# Substitutions in a nanobody against a Pseudomonas DUF2750 domain-containing protein

Target sequence: MSRDDRLDYFLHKVSDFEEVWGLHDNGWATSGFADGEAVPFWPEAALAMSCATAEWSGYEARSIPLGDFLVKWLPGMQADRRVCQVFPVPQCQGLVMTADDLARALWQVMD

Starting nanobody (both chains are numbered sequentially): EVQLVESGGGLVQAGGSLRLSCVASGITIDTSPMAWYRQPPGNERDWVATITNRKRLYADSVKGRFTVSRDNAKNTLYLQMNSLEPEDTATYYCWDYKRKIWGQGTLVTVSS

Backbone model:
């Protein structure tokens, strides 16, 4: 799957099942980016767990309700200038998006 | 004039039910995600529920007890609140995400 295919899958799966997955161990997984931090998100727990390796070894998948994601998470990330990494897979980073752009894409598929 | 006007608030006993309305004028509500928020006394405004054309989303604290709906012909947003608890006491506001407009609020008090 290309990054664009993974984004499309993410948007529809998250909309249908109303949950977003991250990796968590005494805090949410992040990765460094040239200008800040990226927070990775997955459409399914098993897909998140497939990336729980190396620096994220020992993390577990944890769900975020879609409502909380849209109302609390994405606005907070935008204010903190953190970006989203949508649907990473082993050895391939996810699509990097601003929190506002991801929110807009999610609202659009639910419209 | 563009406005959102909530109504239907009041005093209700725990376990009871109440239906809130939000009538829009000067705008068409089915062109934007719409939401209910609430502000408990002395607290910040908390998200309650959101409705879009395809989805209805709820805060965990109200899932199974509250239902958001809208009647596009009447340009009105509704919040059906069942099994009310004292923790549901708050001023309830409707919100239009696209136009960034709040209503004036309607007070709900749930007594034990």
């Amino acid at each position: 799957m290309s990054r664009d295919d993974r984004l499309d899958y993410f948007l529809h799966k998250v909309s249908d099942f109303e949950e977003v997955w991250g990796l968590h161990d005494n805090g949410w997984a992040t990765s460094g980016f040239a200008d800040g931090e990226a927070v990775p998100f997955w459409p399914e727990a098993a897909l998140a767990m497939s990336c729980a390796t190396a620096e994220w070894s020992g993390y577990e998948a944890r769900s975020i309700p879609l409502g909380d994601f849209l109302v609390k998470w994405l606005p907070g990330m935008q204010a903190d200038r953190r970006v989203c990494q949508v649907f990473p897979v082993p050895q391939c980073q996810g699509l990097v998006m601003t929190a506002d752009d991801l929110a807009r894409a999610l609202w659009q598929v639910m419209d | 004039e563009v406005q959102l006007v909530e109504s239907g608030g009041g005093l209700v006993q725990a376990g009871g039910s109440l239906r809130l309305s939000c009538v829009a004028s000067g705008i068409t509500i089915d062109t934007s995600p719409m939401a209910w928020y609430r502000q408990p006394p002395g607290n910040e405004r908390d998200w309650v529920a959101t409705i879009t054309n395809r989805k209805r989303l709820y805060a965990d604290s109200v899932k199974g007890r509250f239902t958001v709906s809208r009647d596009n012909a009447k340009n009105t947003l509704y919040l059906q609140m069942n099994s009310l608890e004292p923790e549901d006491t708050a001023t309830y506001y409707c919100w239009d995400y696209k136009r960034k407009i709040w209503g004036q609020g309607t007070l709900v008090t749930v007594s034990s």

All structures and binding outcomes here are computed, and none has been tested by experiment.

## Step 1: L to G at position 57

Problem: What does glycine do at this CDR2 position?

Solution: Predicted affinity falls sharply. Binder L57 rests against target E18 and L66, whereas the variant has no reliable pose, probably because glycine removes that packing. The starting design remains the incumbent, the best so far.

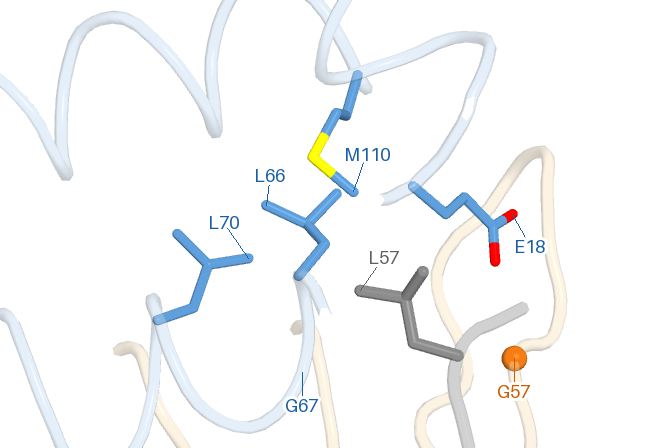
L to G at position 57 near target E18 and L66, with the old side chain gray, the new orange and target residues blue. The close-ups each come from a single predicted structure, whose polar contacts are dashed; some don't hold up in repeat predictions, and the text doesn't count them.

## Step 2: Y to M at position 97

Problem: How does methionine compare with tyrosine in CDR3?

Solution: Computed binding goes up, making this the incumbent. Both side chains touch target W107, but flexible methionine may fit more easily. Binder L57 trades target L66 for W107, P33 leaves W107, and N53 loses its hydrogen bond to target D111.

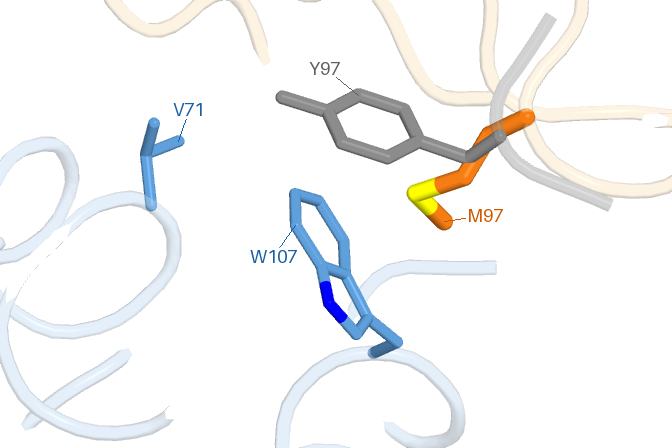
Y to M at position 97, with target V71 and W107.

## Step 3: R to Y at position 56

Problem: What follows from an aromatic ring here in CDR2?

Solution: The variant is expected to be a much weaker binder and is dropped. Either residue only grazes target E18, so the contacts leave this unexplained.

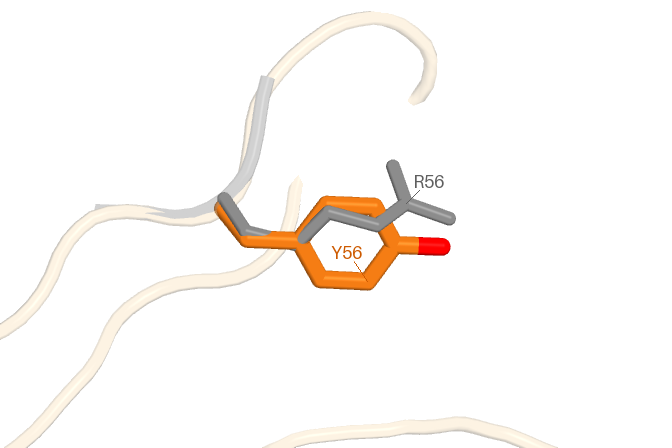
R to Y at position 56, with no target residue close enough to draw.

## Step 4: K to P at position 55

Problem: How does proline fare in CDR2?

Solution: Predicted affinity decreases steeply, and the incumbent stays. Binder K55 forms a salt bridge with target E18, hydrogen-bonds to the S15 backbone and touches M110. Proline lacks that charge and reach and may distort the loop; no dependable pose emerges.

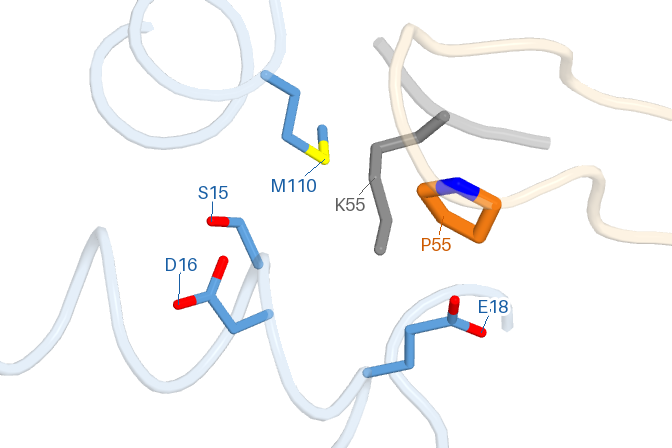
K to P at position 55, with target S15, E18 and M110.

## Step 5: R to L at position 54

Problem: Does this CDR2 charge matter?

Solution: Computed binding is essentially unchanged, so R54 stays. Leucine keeps the packing and backbone-to-backbone hydrogen bond with target M110 and also touches D111. That bond needs no particular side chain, which may explain the tolerance.

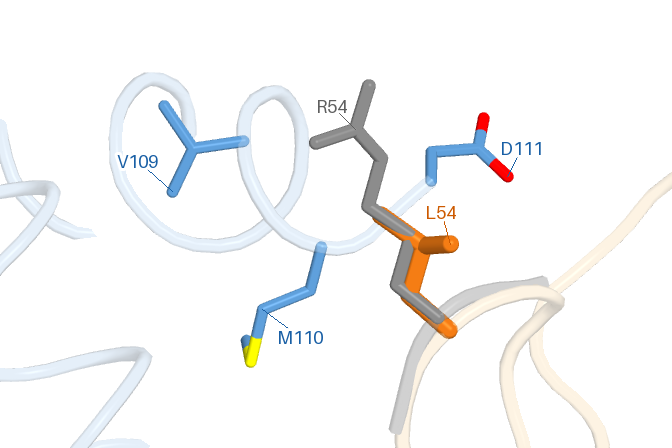
R to L at position 54, with target M110 and D111.

## Step 6: R to W at position 54, L to K at position 57

Problem: What do these CDR2 substitutions do together?

Solution: The variant is predicted to bind far more weakly and is discarded. In the incumbent, R54 meets target M110, and L57 meets E18 and W107. The variant's pose is uncertain, and neither the added bulk nor the relocated charge can be singled out.

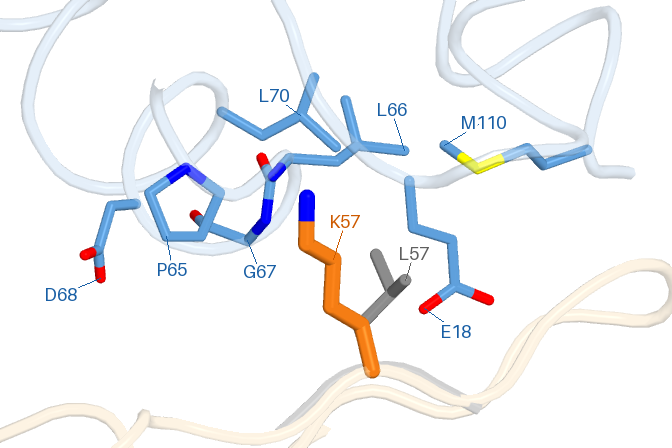
L to K at position 57, laid onto the earlier pose near target E18 and L66.

## Step 7: N to K at position 53

Problem: What does another positive charge bring to CDR2?

Solution: Predicted affinity falls, so N53 is retained. Both residues lie against target D111, and lysine gains no salt bridge despite the opposite charge. The contacts offer no clear cause.

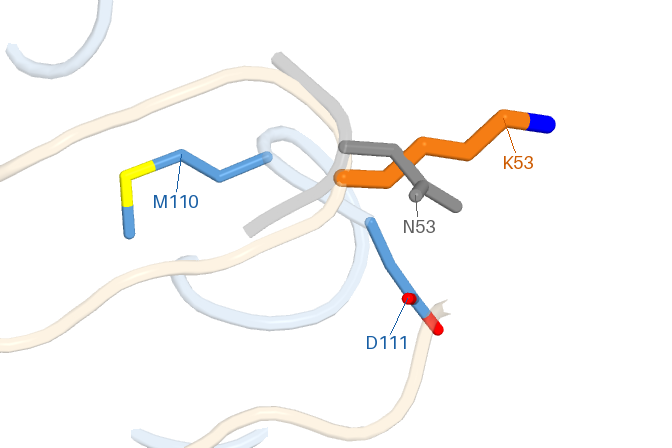
N to K at position 53, with target M110 and D111.

## Step 8: T to F at position 52

Problem: How does phenylalanine compare with threonine in CDR2?

Solution: Predicted affinity increases, giving a new incumbent. F52 gives up threonine's hydrogen bond to the target M110 backbone but still contacts W107, plausibly offering its ring a broader nonpolar surface.

The pose shifts. Binder P33 regains W107, and framework Y37 touches target V71 and hydrogen-bonds to D68. Binder W47, T50 and N53 lose contact with V71, W107 and D111, respectively.

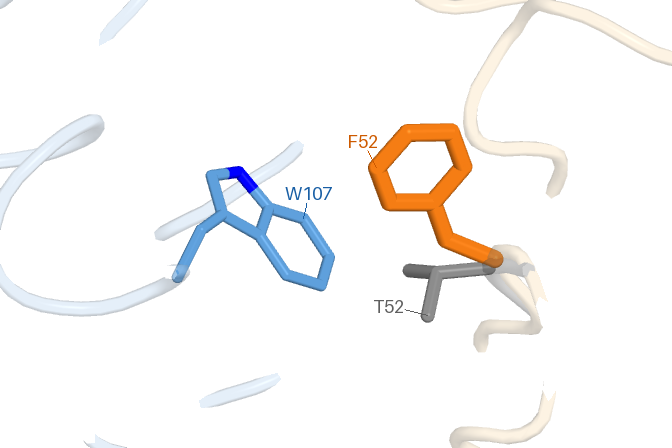
T to F at position 52 beside target W107, with the old binder laid onto the new pose.

## Step 9: I to G at position 29, M to S at position 97

Problem: What comes of smaller residues in CDR1 and CDR3?

Solution: This variant is predicted to bind more tightly and becomes the incumbent. Binder M97, by now against target V71 and P75, gives way to a serine that touches V71 and hydrogen-bonds to its backbone. Position 29 has no lasting target contact before or after. The new bond may help, but neither substitution is tested alone.

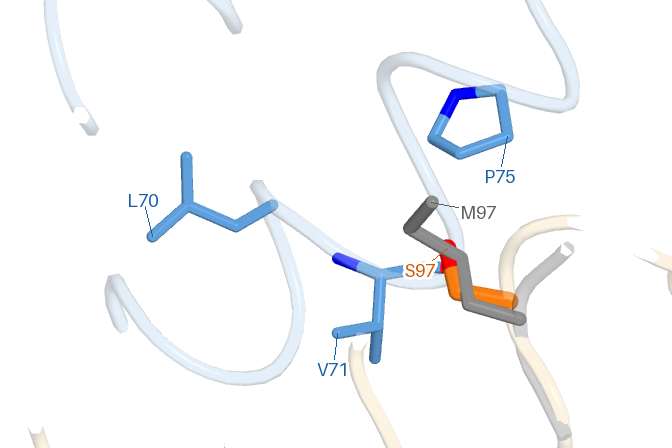
M to S at position 97, with target V71 and P75.

## Step 10: T to I at position 50

Problem: What happens when this CDR2 residue turns nonpolar?

Solution: Computed binding goes down sharply, and T50 stays. Threonine touches target G67 and V71 and hydrogen-bonds to the G67 backbone. Isoleucine touches V71 and W107 but lacks the hydroxyl, a likely cost.

In the shifted pose, binder Y37 loses D68 and V71 to W47, while binder D46 forms a salt bridge with target K72.

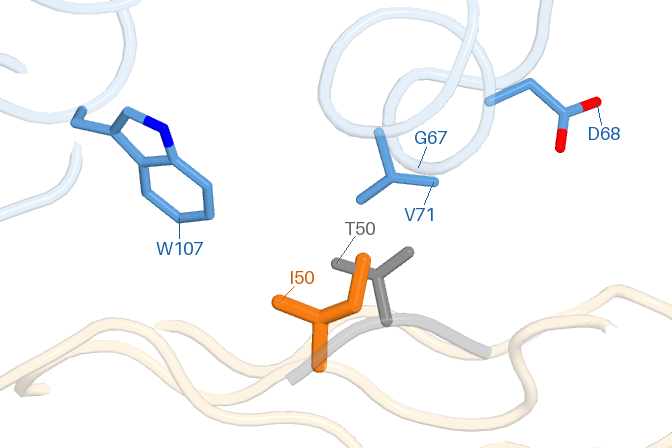
T to I at position 50, with target G67, V71 and W107.

## Step 11: F to T at position 52

Problem: How does the original threonine fare now?

Solution: Predicted affinity decreases greatly, so F52 is kept. Threonine still reaches target W107, but presumably covers less of its ring.

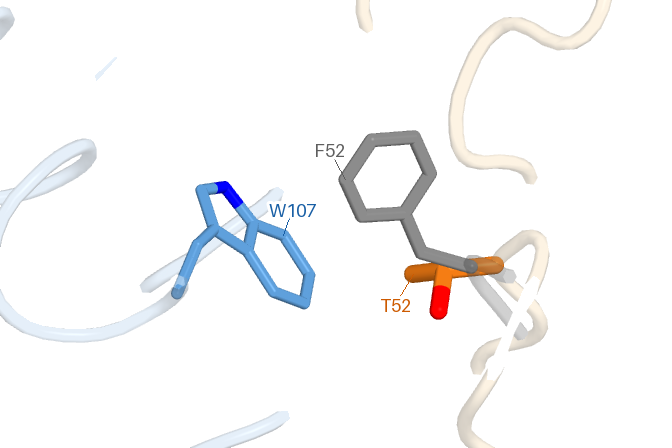
F to T at position 52, with target W107.

## Step 12: S to K at position 97

Problem: What does a long, charged side chain do in CDR3?

Solution: A much weaker binder is expected, leaving the incumbent in place. Serine hydrogen-bonds to the target V71 backbone, while lysine yields no trustworthy pose. Its length and charge may suit this nonpolar patch poorly.

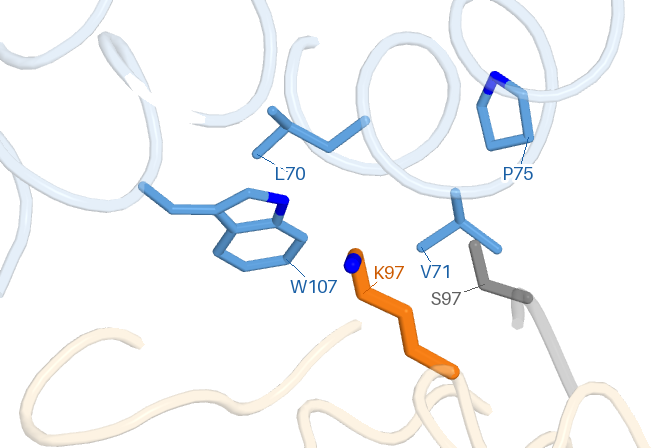
S to K at position 97, with target V71, P75 and W107.

## Step 13: P to V at position 33

Problem: How does valine compare with proline in CDR1?

Solution: Computed binding goes down, and P33 remains. Valine keeps the contact with target W107 and adds V71, while binder L57 gains M110. These gains do not explain the decline; proline's rigidity may matter.

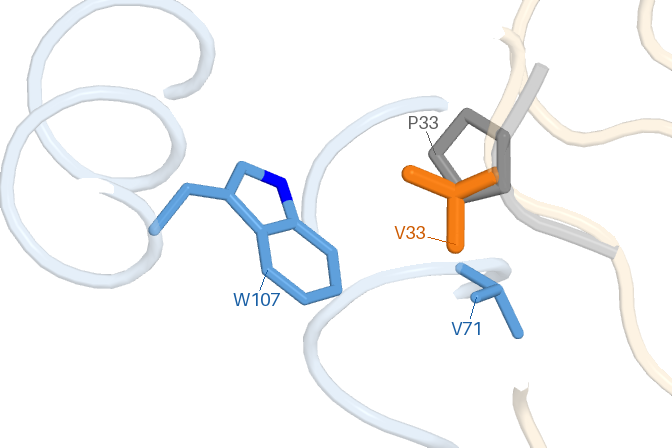
P to V at position 33, with target V71 and W107.

## Step 14: T to R at position 50, F to Y at position 52

Problem: What follows from enlarging both CDR2 residues?

Solution: Predicted affinity falls steeply, and neither is adopted. The incumbent's T50 bonds to target G67 and its F52 rests on W107, but the variant cannot be placed reliably. Arginine may crowd the helix, though tyrosine's share is unknown.

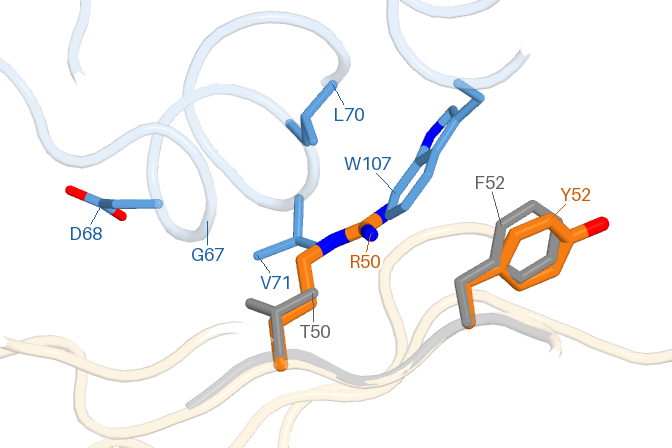
T to R at position 50 and F to Y at position 52, laid onto the earlier pose near target G67 and W107.

## Step 15: K to L at position 55, W to I at position 95

Problem: How do aliphatic replacements in CDR2 and CDR3 fare?

Solution: The pair is predicted to bind much more weakly and is set aside. Binder L55 keeps lysine's contacts with target W107 and M110. W95 lies against target V71 and K72 and hydrogen-bonds to the V71 backbone, whereas isoleucine only brushes V71, which binder A35 now touches. Losing tryptophan is a plausible but unisolated cause.

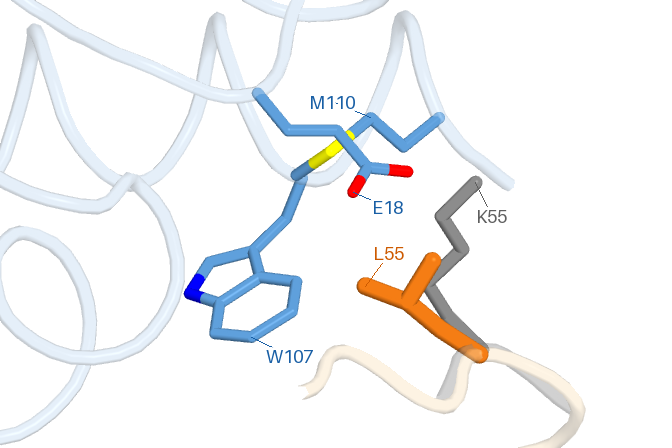
K to L at position 55, with target W107 and M110.

## Step 16: P to N at position 33, T to I at position 50

Problem: What does isoleucine do alongside asparagine in CDR1?

Solution: Predicted affinity decreases, so the incumbent stands. Binder I50 loses the hydrogen bond to target G67 and only skims G67 and V71. The pose shifts, with binder W47 again replacing Y37 at D68. N33 keeps proline's W107 contact and hydrogen-bonds to target D111, perhaps softening the loss seen in step 10.

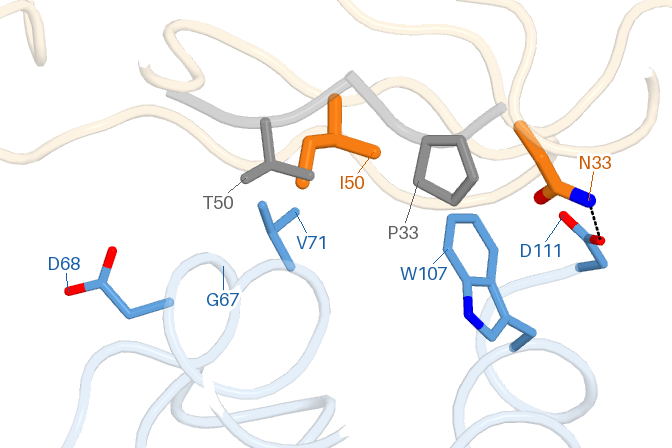
P to N at position 33 and T to I at position 50, with target G67, V71, W107 and D111.

## Step 17: S to Y at position 97

Problem: How does the original tyrosine fare now?

Solution: The variant is expected to be a weaker binder, and S97 stays. Tyrosine touches target V71, P75 and W107 and hydrogen-bonds to W107, but lacks serine's bond to the V71 backbone. Its bulk may unsettle other contacts: binder T50 loses V71, and binder K63 loses its salt bridge with target E18.

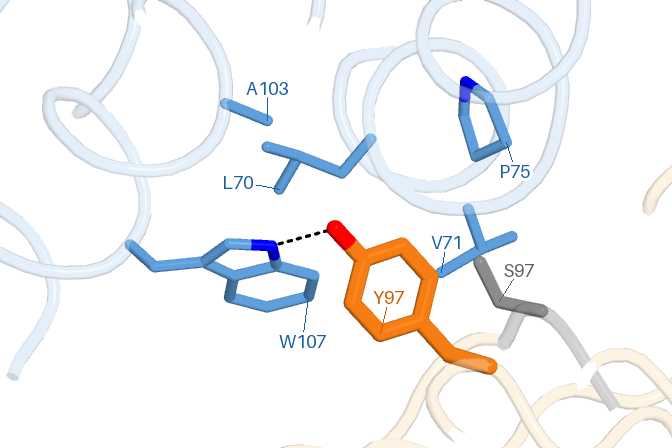
S to Y at position 97, with target V71, P75 and W107.

## What the predictions favor

The best design comes from step 9. It carries G29, F52 and S97 and is predicted to bind far more tightly than the starting nanobody.

Final sequence: EVQLVESGGGLVQAGGSLRLSCVASGITGDTSPMAWYRQPPGNERDWVATIFNRKRLYADSVKGRFTVSRDNAKNTLYLQMNSLEPEDTATYYCWDSKRKIWGQGTLVTVSS

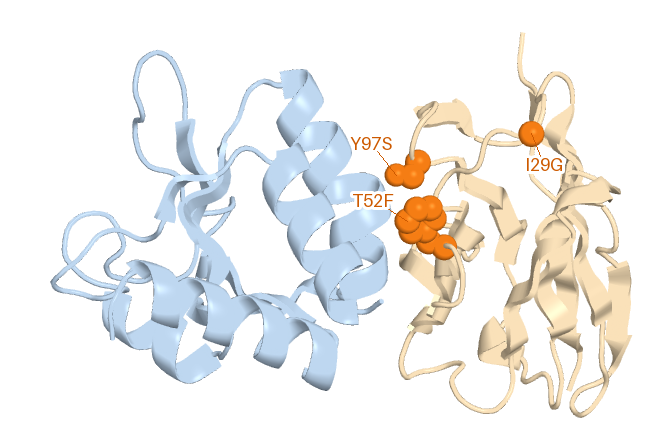
The final complex, with the target pale blue, the binder pale orange and side chains that differ from the start as orange spheres.

The predictions favor nonpolar cover for target W107, from an aromatic F52 and a rigid P33, with K55 alongside. On the helix bearing target G67 and V71, they favor small hydroxyl side chains at binder positions 50 and 97 that hydrogen-bond to the backbone. Binder Y37, W47 and W95 add aromatic packing along that helix, while L57 meets target L66 and K63 pairs with E18.

Binder position 54 tolerates leucine in the earlier pose. The predictions argue against bulky replacements at 50 or 97, threonine at 52, glycine at 57, proline at 55, tyrosine at 56, lysine at 53 and valine at 33.